The target is a cupin type-2 domain-containing protein from a Poribacteria bacterium, possibly a single domain of it: MTFGTVYINPGQANPRHMHPNCEEIIYILSGRCDHQLGDEWHALEAGMMLRIPRGVDHCARNTGWDAVRMIIAYSAPDRETIFYDD

The starting binder is a nanobody (VHH), numbered sequentially along its chain: EVQLVESGGGLVQAGGSLRLFCAASGFTVSNYWQAWLRQAPGKRREWVALINPRGKIYYADSVKDRFTISRDNAKNTVSLQMNSLKPEDTAIYFCARQRAPRDMLWGQGTQVTVSS

Computed backbone of the complex, before any changes:
Amino acid sequence: MTFGTVYINPGQANPRHMHPNCEEIIYILSGRCDHQLGDEWHALEAGMMLRIPRGVDHCARNTGWDAVRMIIAYSAPDRETIFYDD
Amino acid sequence: EVQLVESGGGLVQAGGSLRLFCAASGFTVSNYWQAWLRQAPGKRREWVALINPRGKIYYADSVKDRFTISRDNAKNTVSLQMNSLKPEDTAIYFCARQRAPRDMLWGQGTQVTVSS
Repeated sequence: MTFGTVYINPGQANPRHMHPNCEEIIYILSGRCDHQLGDEWHALEAGMMLRIPRGVDHCARNTGWDAVRMIIAYSAPDRETIFYDD
Repeated sequence: EVQLVESGGGLVQAGGSLRLFCAASGFTVSNYWQAWLRQAPGKRREWVALINPRGKIYYADSVKDRFTISRDNAKNTVSLQMNSLKPEDTAIYFCARQRAPRDMLWGQGTQVTVSS
């Protein structure tokens, strides 16, 4: 298992990516974002969670005025990350 | 100088097989993540198969048990054997090398069309 935190400044986004070897759970500590999950977009704010299945492309865009802070957990200790570069 | 070139695409009937090749120049394929991705018309690009420097291999669930990625270090190539092809496998197939965000190298793509 891998456990970590993510911080995204207002107006920023992480690159679209996926994890071929694990699933991911995110929990929003503060802020709000629009989170891509495959063909879907989810509006997330503090207290909400999202499960990201293995191999599903995703990214988070901070559409709010404050930083987004989130807790992330991966189901494997050796998380792999593959980017789409788009 | 540094590039990837795909080949082997074409038209094939459903149930058929096709083998794609990706030739690398200017770098050694075994030092990087190598990937096959595909993009069908009107769809976002999706991953298909991956091989990392240590030789660990991953497949998208939609192609698992039908597609096989392999690496030939002597020829500095990566290939994708595609068996039991379905019309939904129709796409442009891209070979890619990855190291970090915004540090990816893409080939030009090769068209695969599977007729029913």

The site consists mainly of target loops: Pro15 to Asn21, Arg54 and Gly55, and an acidic and hydrophobic stretch from Asp78 to Asp86. All three CDRs and several framework residues of the binder meet it. No binding was measured, and every structure and effect below is a computed prediction. Each mutant is compared with the parent, the best design up to that point.

The first mutant carries Y58E and Y59F in CDR2. Tyr58 packs against target Pro20 and Asn21, while Tyr59 only grazes target Arg54. Binding after these substitutions is predicted to be reduced. The mutant has no reliably placed complex, but a plausible cost is the exchange of an aromatic ring for a carboxylate near target Glu80.

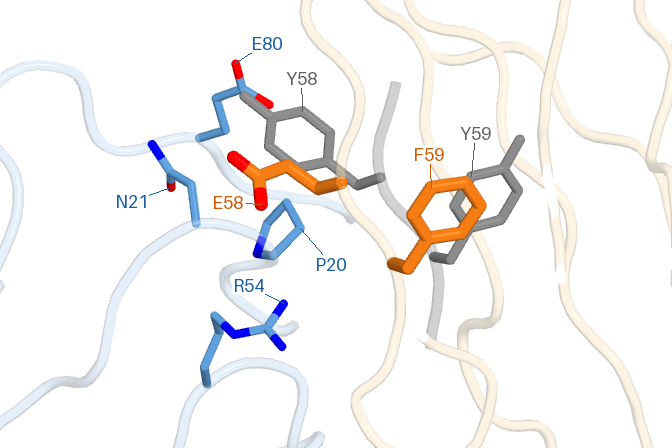
Y58E and Y59F are shown with target Pro20, Asn21, Arg54 and Glu80, with old side chains in gray, new ones in orange and target residues in blue. In every panel, a dashed line is a polar contact in that particular model; some don't hold up in repeat predictions, and the text doesn't count them.

Y58G removes the side chain lying on target Pro20 and Asn21, and R102Q replaces a CDR3 arginine that brushes target Asp85. With both introduced, the predicted affinity falls. No dependable binding mode emerges, perhaps because glycine offers the proline ring almost nothing to pack against.

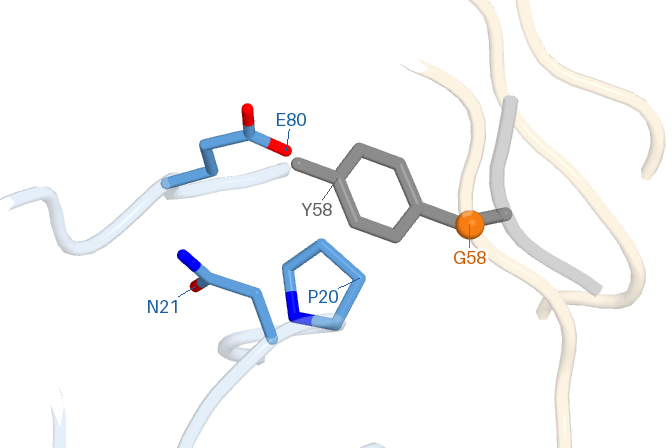
Y58G is shown with target Pro20, Asn21 and Glu80.

W33K replaces a CDR1 tryptophan resting on target Glu80 and Ile82, and P101I replaces a CDR3 proline on target Phe83. The pair makes the binder bind better in the prediction, and this mutant becomes the parent. Lys33 forms a salt bridge with Glu80 and a hydrogen bond to the backbone of target Thr81, while Ile101 has no stable contact. In the framework, Trp47 trades target Gly55 for Ile82 and Tyr84, and Arg45 gains a hydrogen bond to the Tyr84 backbone. Lysine probably suits this spot by pairing with a charge that tryptophan only covered, although neither substitution is tested alone.

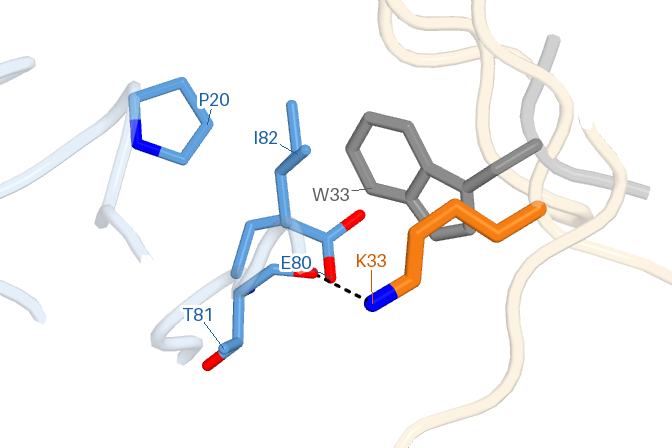
W33K is shown with target Pro20, Glu80, Thr81 and Ile82.

The next mutant combines K33Q, K56N, Q98D and R102Y. Lys33 holds target Glu80 and Thr81, Lys56 grazes target Asp78, Gln98 hydrogen-bonds to the backbone of target Phe83, and Arg102 has no lasting contact. Introduced into this binder, the set is a large setback for predicted binding. The complex is uncertain, but removing three positive charges and adding a negative one seems ill suited to an acidic loop.

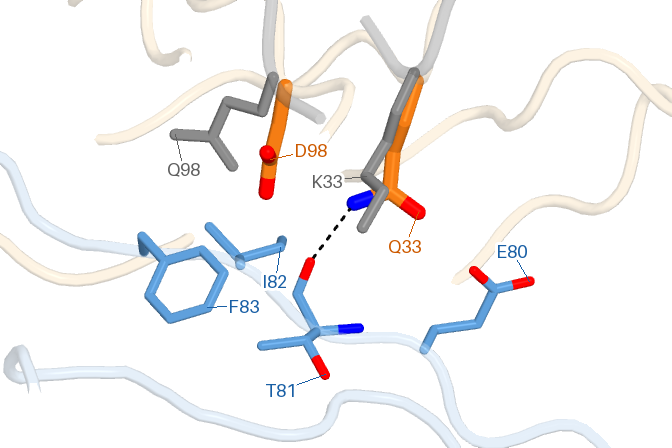
K33Q and Q98D are shown with target Glu80, Thr81, Ile82 and Phe83.

Y58F comes with R99Y, A100L and M104D in CDR3. Tyr58 now packs on target Glu80 as well as Pro20 and Asn21, Met104 lies on target Phe83 and Asp85, and Arg99 and Ala100 have no regular partner. Binding after these substitutions is predicted to be greatly reduced. The binder cannot be placed reliably. Possible causes include the missing tyrosine hydroxyl and repulsion between Asp104 and target Asp85.

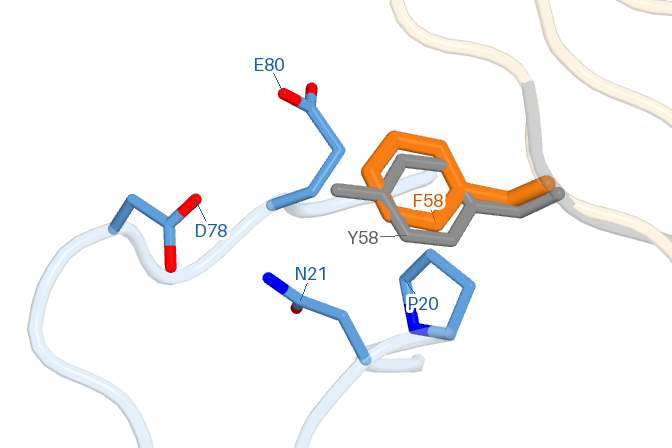
Y58F is shown with target Pro20, Asn21, Asp78 and Glu80.

K33I and Q98W put hydrophobic side chains in place of the lysine bonded to target Glu80 and Thr81 and the glutamine bonded to the Phe83 backbone. With these introduced, the computed affinity falls. No clear arrangement is found, and the likely cost is lost polar bonding, since isoleucine cannot form a salt bridge and tryptophan is a poor mimic of an amide.

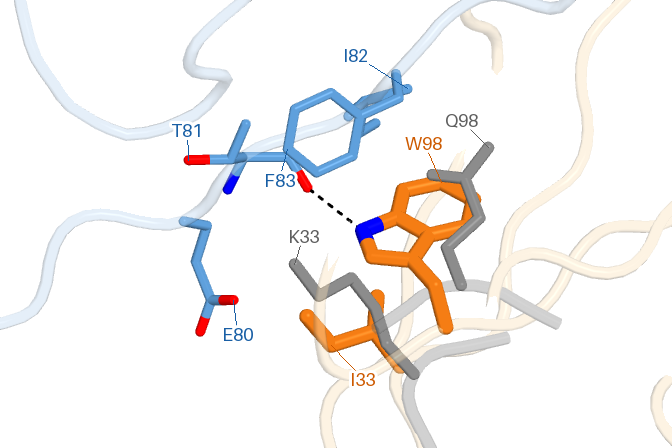
Q98W and K33I are shown with target Glu80, Thr81, Ile82 and Phe83.

Y58N shortens the side chain covering target Pro20, Asn21 and Glu80, while A100F enlarges one with no consistent contact. Together they make the binder bind far worse in the prediction. The complex is unresolved, though asparagine is probably too small to cover the same surface.

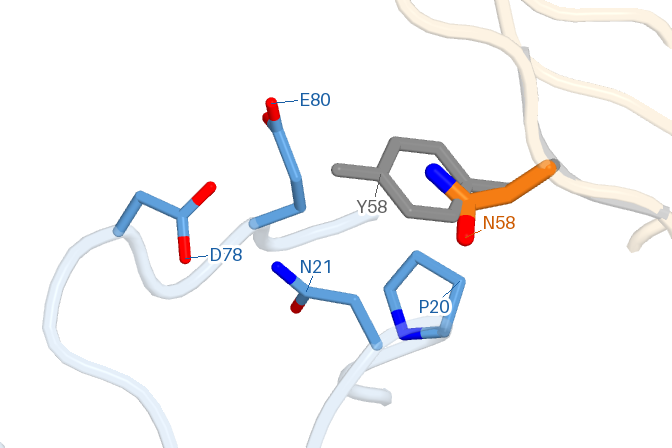
Y58N is shown with target Pro20, Asn21, Asp78 and Glu80.

K33R and Y58H alter the lysine paired with target Glu80 and the tyrosine on target Pro20, Asn21 and Glu80. In this binder they are a major setback for predicted binding, and no trustworthy complex is obtained. Because arginine keeps the charge and histidine keeps a ring, size and geometry apparently matter at one or both positions.

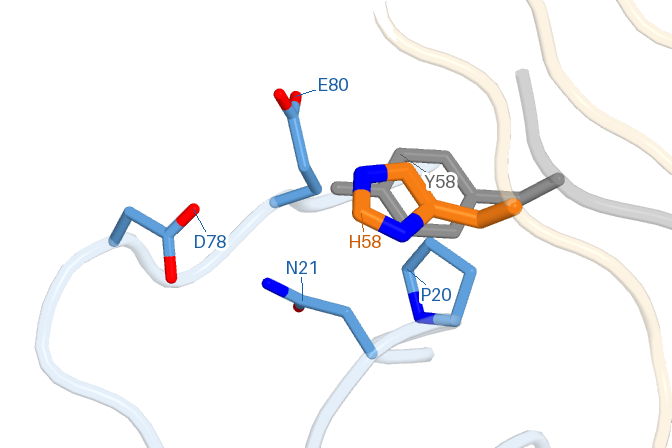
Y58H is shown with target Pro20, Asn21, Asp78 and Glu80.

Another mutant carries L50Y, N52D, Y58D and R102K. In CDR2, Leu50 packs on target Glu80 and Ile82, Asn52 hydrogen-bonds to Glu80, and Tyr58 covers Pro20, Asn21 and Glu80; Arg102 has no fixed partner. Binding after these substitutions is predicted to be much weaker. The binder's position is uncertain, but two new carboxylates beside Glu80 would be expected to repel it, and Tyr50 may add crowding.

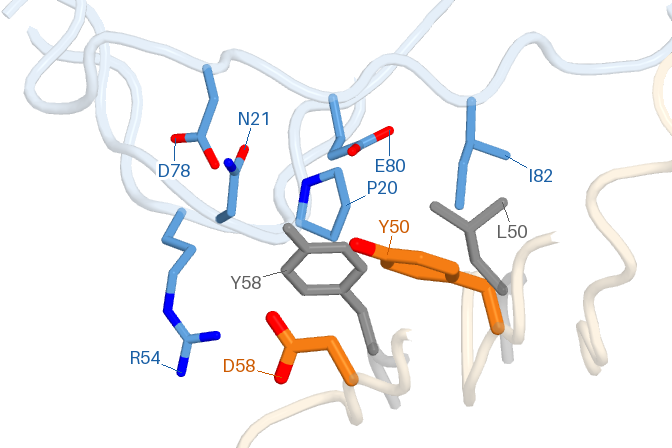
L50Y and Y58D are shown with target Pro20, Asn21, Arg54, Asp78, Glu80 and Ile82.

N31S in CDR1 and A100S in CDR3 replace residues that make no persistent contact with the target. With both introduced, the predicted affinity rises, and this mutant becomes the parent. Ser31 remains out of contact, Ser100 grazes target Phe83, and Gln98 gains packing on that residue. These small shifts do not clearly explain the gain.

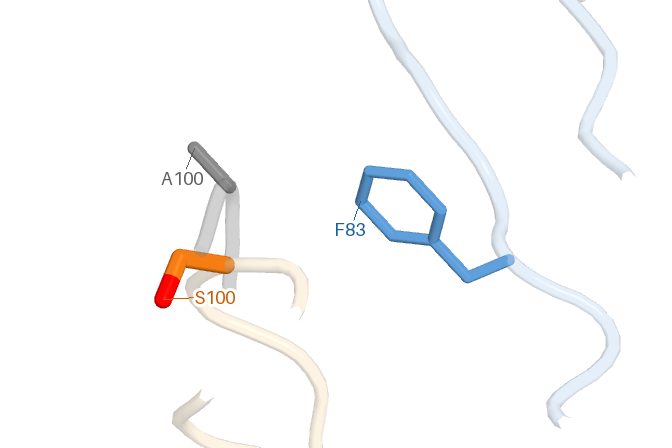
A100S is shown with target Phe83.

Y58G is next paired with S100D, replacing the ring on target Pro20, Asn21 and Glu80 and the serine at the edge of target Phe83. The substitutions make the binder bind far worse, as modelled. Gly58 has no stable contact, Asp100 still just reaches Phe83, and Gln98 gains packing on target Ile82. The vacated surface at position 58 is the likeliest cause, though the added negative charge may contribute.

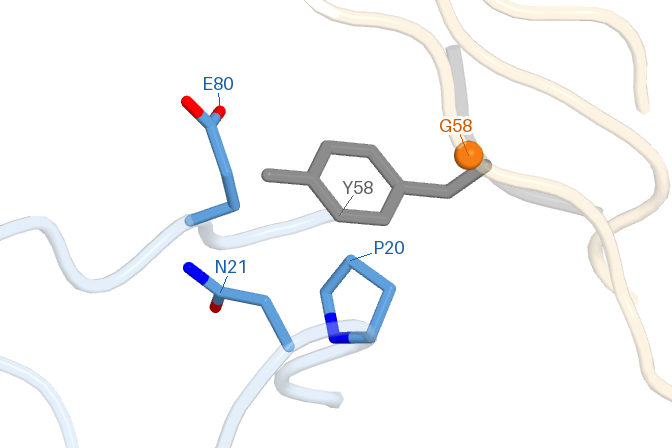
Y58G is shown with target Pro20, Asn21 and Glu80.

Y58N is combined with I101V. Tyr58 has the same three partners, and in this parent Ile101 packs on target Pro15 and Phe83. The pair is a large setback for predicted binding. Val101 keeps both contacts, but Asn58 retains only target Pro20. Binder Leu50 also leaves target Ile82, and binder Arg44 and Arg45 each lose a hydrogen bond to the target backbone, suggesting that a smaller residue at 58 may loosen the wider interface.

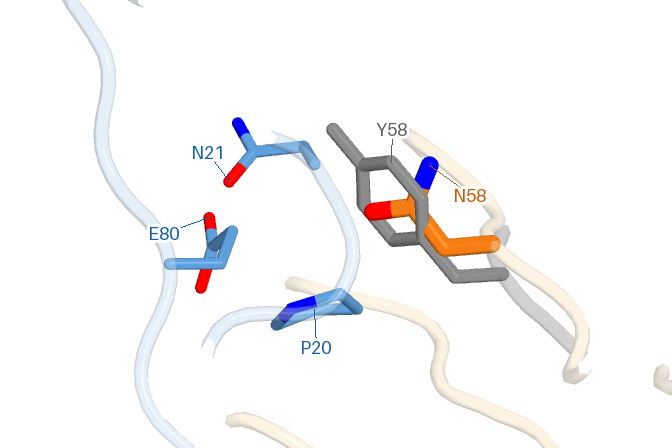
Y58N is shown with target Pro20, Asn21 and Glu80.

A35V, R54M, Y58L and I101M are made together. Ala35 grazes target Ile82, binder Arg54 grazes target Asp78, Tyr58 lies on target Pro20, Asn21 and Glu80, and Ile101 on target Pro15 and Phe83. Binding after these substitutions is predicted to be reduced. Val35 packs on Ile82, Leu58 and Met101 keep their predecessors' partners, and Met54 has no stable contact. Binder Lys56 gains a hydrogen bond to the Asp78 backbone, while Arg44 loses one to target Gly38. The contacts do not account well for the decline, although leucine lacks the ring and hydroxyl of tyrosine.

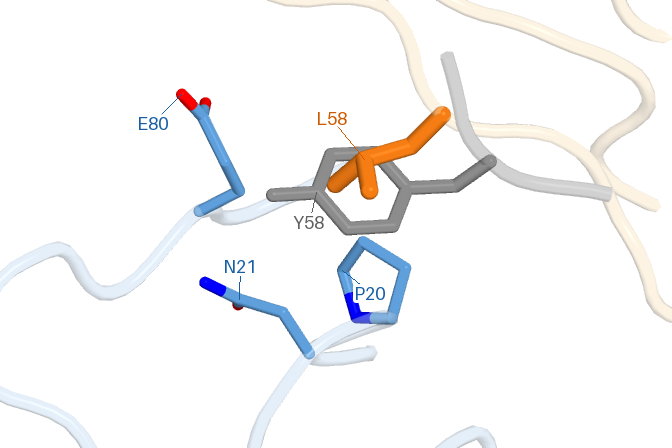
Y58L is shown with target Pro20, Asn21 and Glu80.

The next mutant has K33S, R54K, Y58F and Q98A. Lys33 engages target Glu80, Thr81 and Ile82, binder Arg54 brushes target Asp78, Tyr58 covers its usual patch, and Gln98 both bonds to and packs on target Phe83. With these introduced, the predicted affinity falls sharply. Ser33 keeps only a hydrogen bond to Glu80, Lys54 has no stable partner, Phe58 packs only on target Asn21, and Ala98 merely skims Thr81 and Ile82. Binder Arg44 and Arg45 also lose contacts with target Arg16. Several anchors weaken at once, which probably explains the size of the loss.

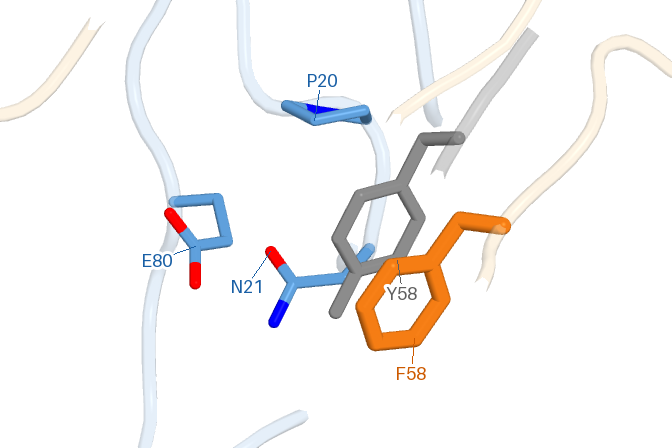
Y58F is shown with target Pro20, Asn21 and Glu80.

K33L, N52Y, Q98F and S100A replace the lysine on target Glu80, Thr81 and Ile82, an asparagine now only brushing Glu80, and the glutamine and serine beside target Phe83. They make the binder bind far worse in the prediction. No reliable complex results, again suggesting that hydrophobic bulk cannot stand in for the polar bonds of Lys33 and Gln98.

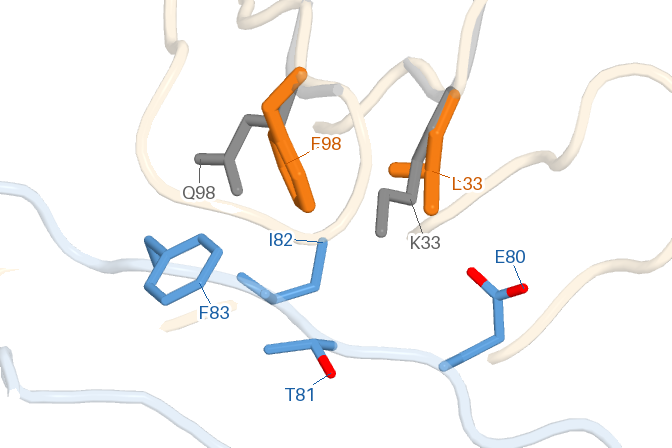
K33L and Q98F are shown with target Glu80, Thr81, Ile82 and Phe83, with the mutant laid onto the parent's pose.

L50P, K56R and I57T in CDR2 are combined with M104I in CDR3. Leu50 packs on target Pro20, Glu80 and Ile82, Met104 lies on target Phe83 and Asp85, and Lys56 and Ile57 have no lasting contact. Introduced into this binder, the set is an improvement for predicted binding, and it is carried forward. Arg56 forms a salt bridge with target Asp78, Pro50 keeps Pro20 and Ile82, Ile104 keeps both partners, and Thr57 stays out of contact. Binder Asn52 now packs on Glu80, and Trp47 returns to target Gly55 while leaving Ile82. The new salt bridge is a plausible contributor, but no substitution is isolated.

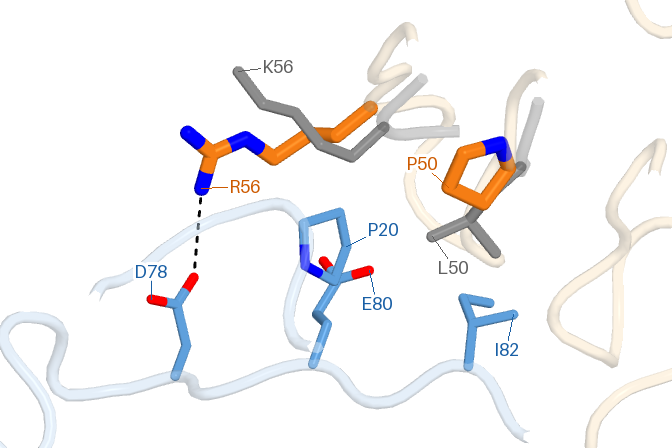
L50P and K56R are shown with target Pro20, Asp78, Glu80 and Ile82.

This mutant is the best design overall, with a confidently modelled interface and far better predicted binding than the start. It carries N31S, W33K, L50P, K56R, I57T, A100S, P101I and M104I: EVQLVESGGGLVQAGGSLRLFCAASGFTVSSYKQAWLRQAPGKRREWVAPINPRGRTYYADSVKDRFTISRDNAKNTVSLQMNSLKPEDTAIYFCARQRSIRDILWGQGTQVTVSS

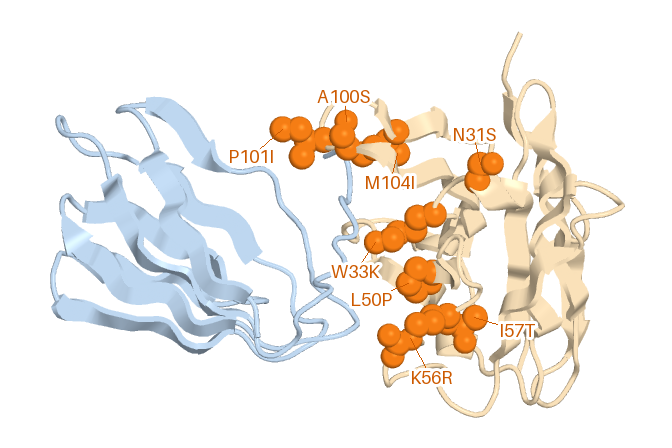
The whole final complex is shown with the target in pale blue, the binder in pale orange and the side chains that differ from the start as orange spheres.

The predictions favor a binder that meets the target's acidic loop with well-placed positive and polar groups: Lys33 and Asn52 at Glu80, Arg56 at Asp78, and Gln98 at the Phe83 backbone. They also favor tyrosine at position 58, which covers target Pro20 and Asn21 and, in the best design, hydrogen-bonds to Glu80. Every mutant replacing Tyr58, Lys33 or Gln98 is predicted to bind worse, though always alongside other substitutions.

Nonpolar side chains suit the neighboring surface, with Pro50 on target Pro20 and Ile82, Ile101 on target Pro15 and Phe83, and Ile104 on target Phe83. The framework adds Trp47 on target Met18, Pro20 and Gly55, Leu37 and Arg45 at target Tyr84, Trp106 at target Asp85, and a salt bridge from Asp61 to target Arg54. The predictions argue against new carboxylates facing the acidic loop, hydrophobic residues in place of Lys33 or Gln98, and even conservative replacements of Tyr58.